# Side-chain preferences of a minibinder for nucleoid-associated protein B0537_01185

The target was nucleoid-associated protein B0537_01185 from Eubacteriales: MFGSLGGMLAQVQNMQESLKEVEVTVAVAEGAVTVTMNGAQNLVAVNIAPELIQGDIEHLEDVVMAGIKLAQQESRTKVQEEVAKLTGINVNNFMNMFNS

The starting design was a minibinder of 76 residues: SPLSPEERLFGILIYALIYAEEEDDELEEEDERRIRRALRRSRREGITGFRADEVGLSPLEQARQRRAFLRVVRSQ

This is the structural model for those sequences.
């Protein structure tokens, strides 16, 4: 399975591509903004309620940026869950292995 | 069946590669500018959203992914 560095790197790249099929959607401002992001932390789409579009532009920008940051966090959590499922390794044990 | 030691090592490397340090979660300044421009366009045109490919974000995301990969490699 891991016969060479080249083979291992190719499998890592394949995993990165499959993470693009994992998506999360978050909502902020009581649902007025939704942000969809995939498991590779790529922004997919933003949807905005009409009343927020017509409001203060700086507020709109702040709400959208907050939504993107939340989507990044939820995407990271979702990927951690998928990796744990595929590997059988507890996520907390991963962190402990690298913190010592 | 249980994972082999090699499979576990591979999963650890995958996890470390995917979860580079949290500062990699920040948007690049160019992506922020493109998003802000898209929002002002949406307001002007009365459009209630956008897709990332419509505002040209994909090249910067590839650079982010490459940077995260390199951080994992250097930490070994």
């Amino acid at each position: 399975m891991f016969g060479s560095l080249g083979g291992m790197l190719a499998q890592v790249q394949n995993m990165q591509e499959s993470l693009k099929e994992v998506e999360v959607t978050v909502a902020v401002a009581e649902g007025a903004v939704t942000v969809t992001m995939n498991g590779a932390q790529n922004l997919v789409a933003v949807n905005i309620a009409p009343e927020l579009i017509q409001g203060d532009i700086e507020h709109l920008e702040d709400v959208v940026m907050a939504g993107i940051k939340l989507a990044q966090q939820e995407s990271r959590t979702k990927v951690q869950e998928e990796v744990a499922k595929l590997t059988g390794i507890n996520v907390n044990n991963f962190m402990n292995m690298f913190n010592s | 069946s249980p994972l082999s030691p090699e499979e576990r090592l591979f999963g650890i490397l995958i996890y470390a590669l995917i979860y580079a340090e949290e500062e990699d979660d920040e948007l690049e300044e160019e992506d922020e500018r493109r998003i802000r421009r898209a929002l002002r366009r949406s307001r002007r045109e009365g459009i209630t959203g956008f897709r990332a490919d419509e505002v040209g974000l994909s090249p910067l995301e590839q650079a982010r992914q490459r940077r995260a990969f390199l951080r994992v490699v250097r930490s070994q």

The site had three parts. Binder helix 1 lay against a largely nonpolar surface that included target Met8, Val12, Met15 and Phe94. Helix 2 covered target Glu61, Val64, Met65 and Ile68. The binder's strand and flanking loops paired with the target backbone at Val44, Val46 and Ile48, with helix 3 nearby.

All structures and binding effects described here were predicted by computation, not measured. Each step was compared with the best design up to that point, called the reference.

## Helices 1 and 2 and their target contacts

The first step, Asp25Ala, changed a helix 2 residue that formed a salt bridge with target Arg76 and a backbone hydrogen bond to target Gln72. After the mutation, the binder was predicted to hold the target about as tightly as the reference did. The backbone bond survived and the salt bridge was lost, suggesting that this charge pair contributed little. The starting design remained the reference.

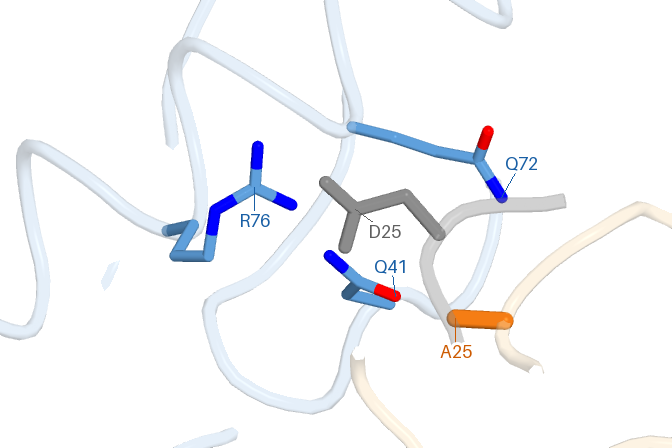
Asp25Ala is shown with the old side chain in gray, the new one in orange, and target Gln41, Gln72 and Arg76 in blue. Here and below, any dashes link polar atoms that lie close in one sampled model; the text follows the consensus of the predictions, so the two can differ.

Step 2 combined Arg8Lys and Leu13Val in helix 1, where Arg8 had no stable contact and Leu13 rested on target Met8. With both in place, the modelled binder plausibly bound as well as before, and neither was kept. The variant could not be placed reliably on the target, so its contacts offered no explanation.

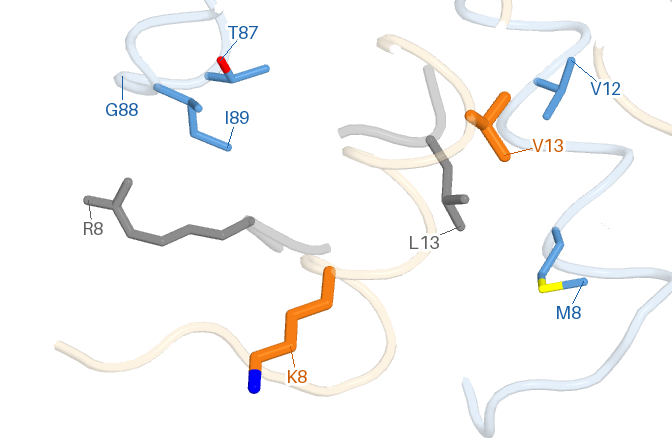
Leu13Val and Arg8Lys are shown with target Met8, Val12, Thr87, Gly88 and Ile89.

Step 3, Gly11Tyr, put an aromatic ring where glycine had only grazed target Phe94. It left the predicted hold as it was and was not retained. The tyrosine packed against target Ile89, Phe94 and Met97, while binder Phe10 lost target Val12, so the gain may have been offset next door.

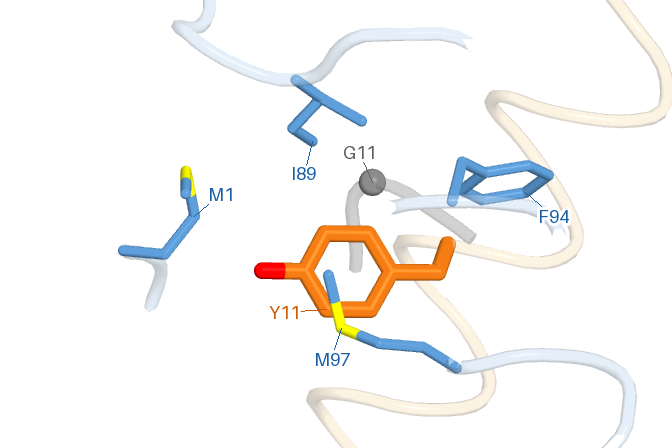
Gly11Tyr is shown near target Ile89, Phe94 and Met97, with the old binder laid onto the new pose.

Step 4 introduced Ile12Val, Leu39Met and Arg64Gln. Ile12 had contacted target Phe94 and Phe98, Leu39 had lain against target Glu61 and Val64, and Arg64 had brushed target Gln41. The binder was predicted to hold on more loosely than the reference and was set aside. No dependable pose emerged, and the loss could not be assigned to any one mutation.

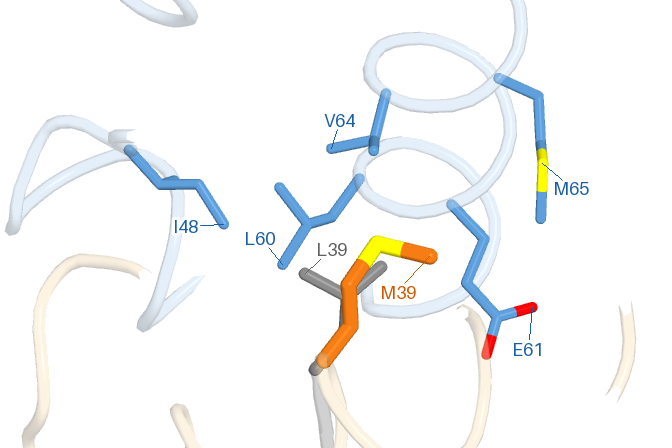
Leu39Met is shown among target Ile48, Leu60, Glu61, Val64 and Met65.

Step 5 paired Phe10Ala with Asp25Glu. Phe10 had touched target Phe2, Met8, Gln11 and Val12, while Asp25 had engaged target Gln72 and Arg76. In the model, this variant plausibly bound the same, and the reference stood. Ala10 scarcely reached the target, and Glu25 kept only the backbone bond. The pose shifted, bringing binder Phe69 onto target Leu5 and binder Thr48 onto target Ile53, which may have compensated for the missing ring.

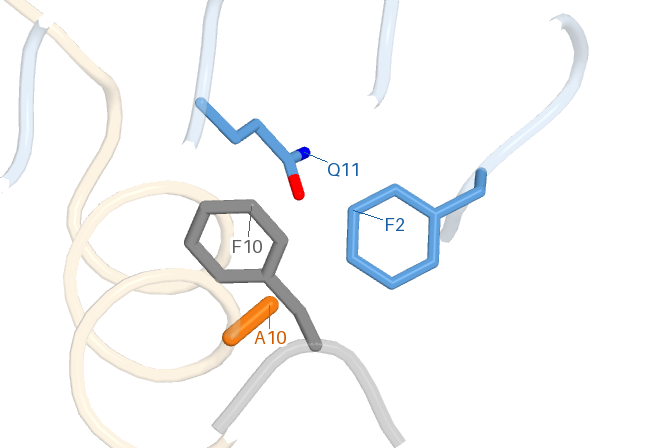
Phe10Ala is shown beside target Phe2 and Gln11, with the old binder laid onto the new pose.

Step 6, Asp25Met, replaced the partner of target Arg76 with a flexible nonpolar residue. The computed hold was about unchanged, and the mutation was not kept. Although the pose was uncertain, the tolerance of alanine, glutamate and methionine suggested that little depended on this side chain.

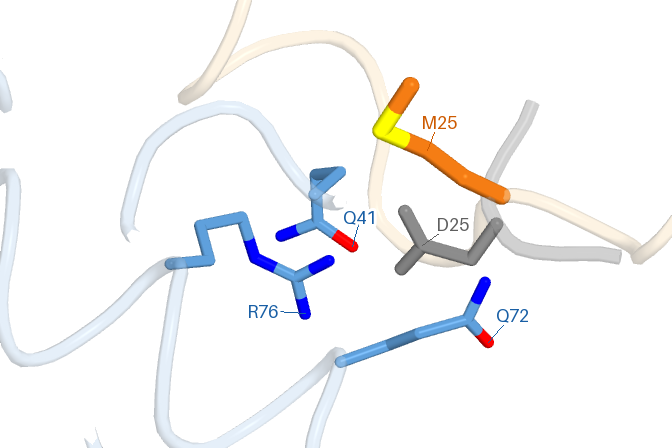
Asp25Met is shown with target Gln41, Gln72 and Arg76.

## The target's C-terminal helix and its loop around Gln41

Step 7 combined Ile12Arg with Glu61Gln. Ile12 had packed against target Phe94 and Phe98, and the binder's own Glu61, in helix 3, had lightly touched target Gln41 and Asn42. The binder was predicted to hold on more tightly and became the reference. Gln61 now packed against target Gln41, whereas Arg12 had no persistent partner. A neutral amide may have suited the target loop better than a carboxylate, but neither mutation was tested alone.

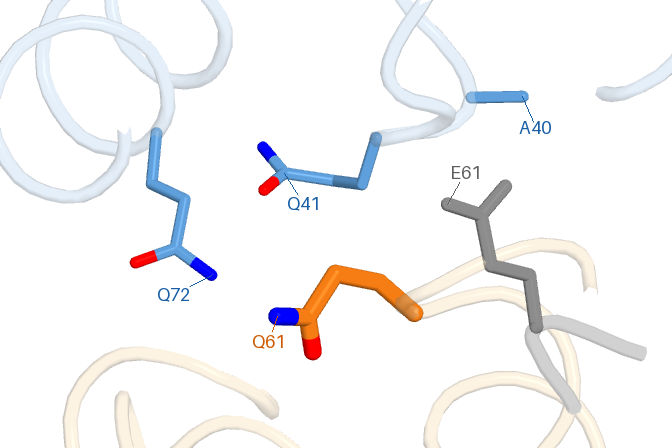
Binder Glu61Gln is shown near target Ala40, Gln41 and Gln72, with the old binder laid onto the new pose.

Step 8 brought together Gly11Ile, Glu21Asp and Ala52Gly. Gly11 had skimmed target Met97, and Glu21 had rested on target Gln41. Ala52 had packed against target Leu43 and Val44, with a backbone hydrogen bond to the latter. With these mutations, the modelled binder plausibly bound better, and all three were carried forward. Ile11 reached target Ile89 and Phe94, Asp21 made no lasting contact, and Gly52 bonded to the backbones of both target Leu43 and Val44. Added nonpolar burial and closer backbone pairing could each have helped.

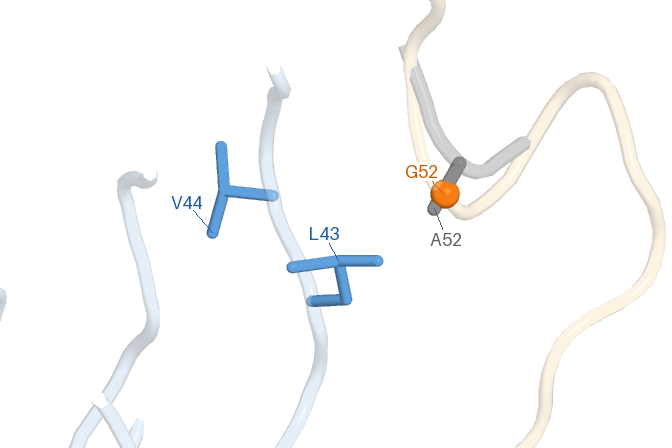
Ala52Gly is shown against target Leu43 and Val44.

Step 9, Gly52Ala, restored the methyl group where glycine paired with target Leu43 and Val44. It left the predicted hold looser, so glycine stayed. Alanine packed against both residues but lost the backbone bond to target Leu43. This reversal isolated a benefit of Gly52, whose small size and conformational freedom probably let the two backbones fit together better.

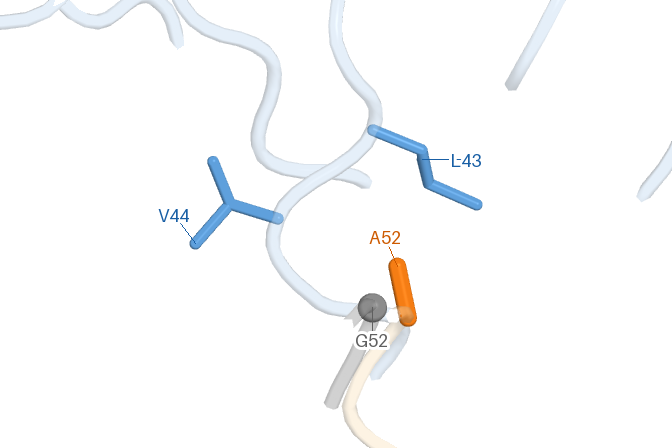
Gly52Ala is shown against target Leu43 and Val44.

## Helix 2, the paired strand and the start of helix 1

Step 10 made Leu39Lys and Arg40His. Leu39 had packed against target Glu61 and Val64, while Arg40 had lain on target Ile57 and formed a salt bridge with target Glu61. The binder was predicted to hold on far more loosely and was discarded. No reliable pose was obtained. Burying a lysine charge and weakening the salt bridge were both reasonable explanations, which this step could not separate.

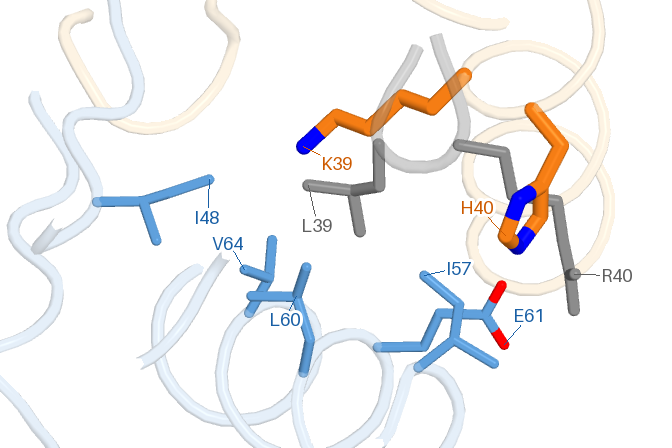
Leu39Lys and Arg40His are laid onto the earlier design's pose, near target Ile57, Leu60, Glu61 and Val64.

Step 11 placed Gly49Phe and Arg51Tyr in the strand. Gly49 had made only glancing contact with target Val46, Asn47 and Ile48, as had Arg51 with target Val44 and Ala45. By prediction, the variant plausibly bound worse, and it was dropped. Phe49 gained packing against target Ala45 and Asn47 while Tyr51 stayed marginal, so the contacts did not account for the loss.

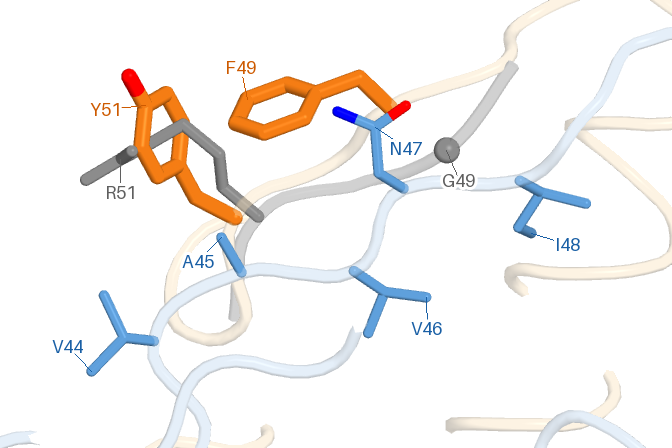
Gly49Phe and Arg51Tyr are shown along target residues Val44 to Ile48.

Step 12, Arg8Tyr, altered a residue that by then rested on target Phe98. It loosened the computed hold, and arginine was retained. Tyrosine still touched target Phe98, but binder Leu17 lost target Gln16, and binder Tyr15 exchanged packing against target Met95 for a hydrogen bond to the backbone of target Ile89. The rigid ring may have disturbed the seating of helix 1 in a way that the earlier lysine had not.

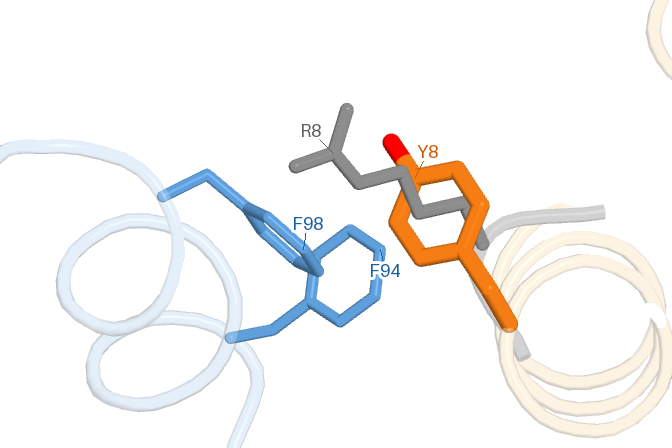
Arg8Tyr is shown beside target Phe94 and Phe98.

Step 13 combined Leu13Val, Leu39Asn and Arg51Asp. Leu13 had contacted target Met8, Leu9 and Val12, Leu39 had met target Glu61 and Val64, and Arg51 had grazed target Val44 and Ala45. The binder was expected to hold on far more loosely than the reference, which was kept. Its pose was unresolved. Every variant that replaced Leu39 had fared worse, which pointed to a need for leucine there, although each also carried other mutations.

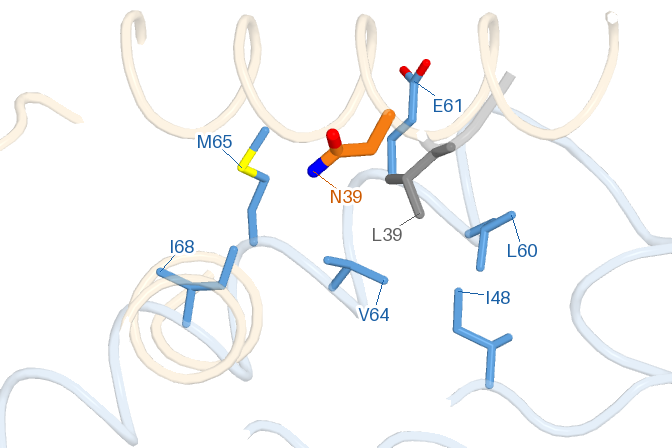
Leu39Asn is laid onto the earlier design's pose, among target Ile48, Leu60, Glu61 and Val64.

## The middle of helix 2

Step 14, Asp31Ile, changed a residue with no stable target contact. With isoleucine in place, the modelled binder plausibly bound far better, and it became the reference. Ile31 also made no stable contact, but the interface changed elsewhere. Target Arg76 gained packing from binder Tyr19 and switched its salt bridge from binder Asp25 to Asp21, while helix 2 gave up some packing against target Met65 and Ile68. The effect was presumably indirect: isoleucine suits a helix interior better than aspartate and may have stabilized the binder's own fold.

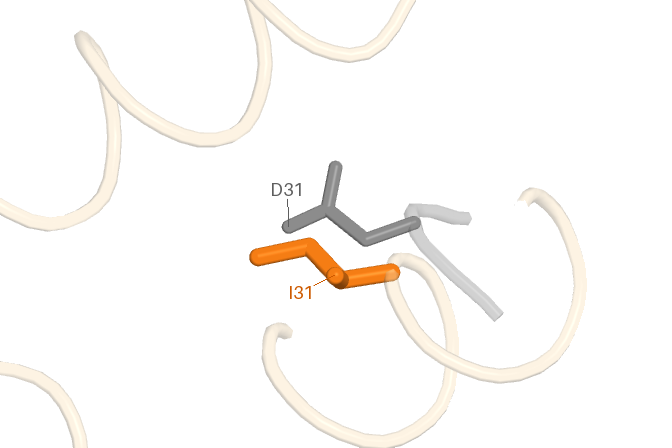
Asp31Ile is shown with no target residue close enough to be drawn.

Step 15 paired Glu32Trp with Arg36Asn. Glu32 had touched target Met65, and Arg36 had formed a salt bridge with target Glu61. The pair left the predicted hold as it was and was not adopted. Trp32 spread across target Met65, Ile68 and Lys69, while the shorter Asn36 hardly reached target Glu61. New packing may have balanced the lost charge pair.

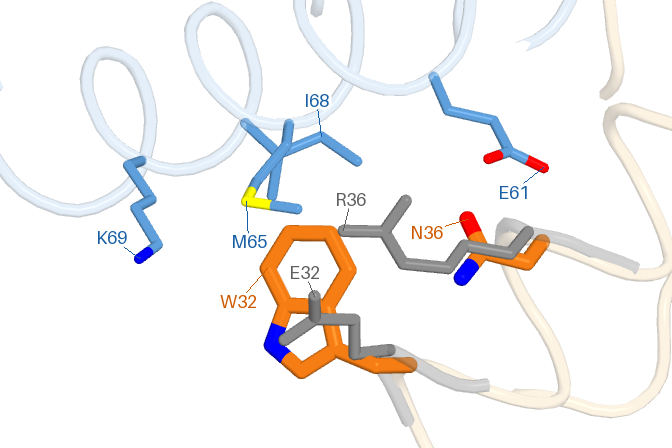
Glu32Trp and Arg36Asn are shown with target Glu61, Met65, Ile68 and Lys69.

## The middle of helix 1

Step 16, Ile14Val, shortened a side chain that lay on target Met15. Afterwards the binder was predicted to hold on about as tightly as the reference, which stayed in place. Valine kept that contact and also met target Val83, suggesting that either branched nonpolar residue could fill the space.

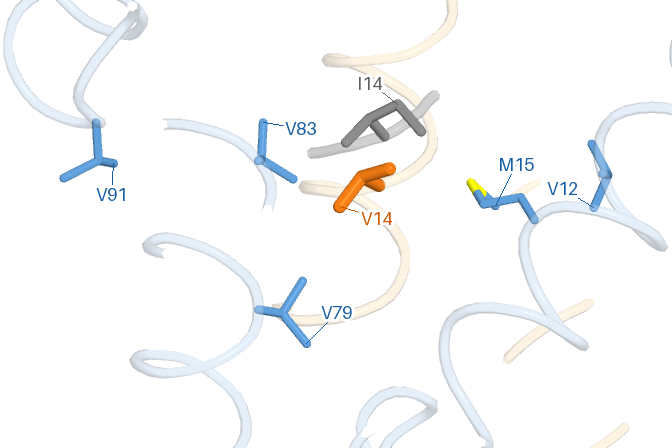
Ile14Val is shown among target Val12, Met15, Val79, Val83 and Val91.

Step 17 introduced Tyr15Leu and Arg51Leu. Tyr15 had packed against target Val91 and Met95, and Arg51 had brushed target Val44 and Ala45. In the model, the variant plausibly bound the same, and neither mutation was kept. Leu15 turned to target Phe94 and Phe98, and Leu51 settled on target Ala45. Binder Arg8 lost target Phe98 and binder Leu13 lost target Met8, so packing appeared to have been redistributed without net benefit.

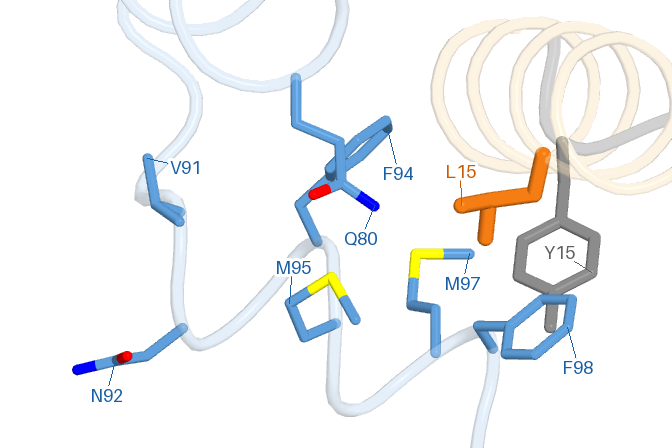
Tyr15Leu is shown with target Val91, Phe94, Met95 and Phe98.

## The interface as a whole

The highest-ranked design came from step 14 and was predicted to bind far better than the start, with a confidently modelled interface. It carried Gly11Ile, Ile12Arg, Glu21Asp, Asp31Ile, Ala52Gly and Glu61Gln.

Its sequence was: SPLSPEERLFIRLIYALIYADEEDDELEEEIERRIRRALRRSRREGITGFRGDEVGLSPLQQARQRRAFLRVVRSQ

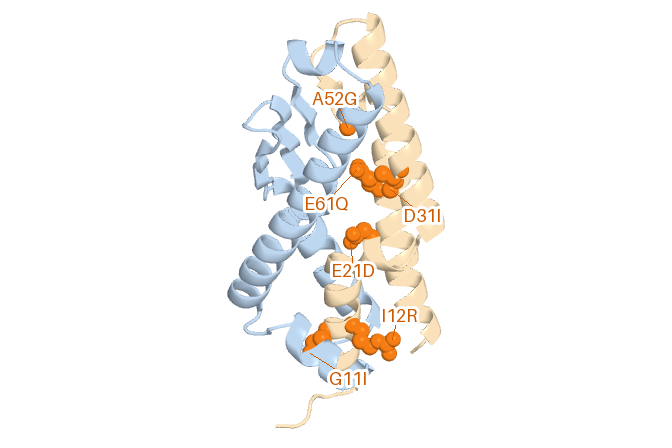
The whole final complex is shown with the target in pale blue, the binder in pale orange and side chains that differ from the start as orange spheres.

The predictions favored a largely nonpolar face on helix 1, with binder Phe10, Ile11, Leu13, Ile14, Tyr15 and Ile18 covering the target's hydrophobic helices, though several of these positions tolerated smaller residues. On helix 2 they favored Leu39 against target Val64, with binder Ile35 packing alongside and arginine at position 40 pairing with target Glu61. Along the target's strand, binder Thr48, Phe50 and Gly52 supplied backbone hydrogen bonds.

The best-isolated preferences were glycine over alanine at binder position 52 and isoleucine over aspartate at position 31, away from the contact surface. Binder Ile11, Arg12, Asp21 and Gln61 were supported only in combination, and position 25 was permissive. The predictions disfavored tyrosine at position 8 and, on the evidence of combined mutations, aromatic residues together at positions 49 and 51. The largest predicted losses came in variants with a charged or polar residue in place of Leu39.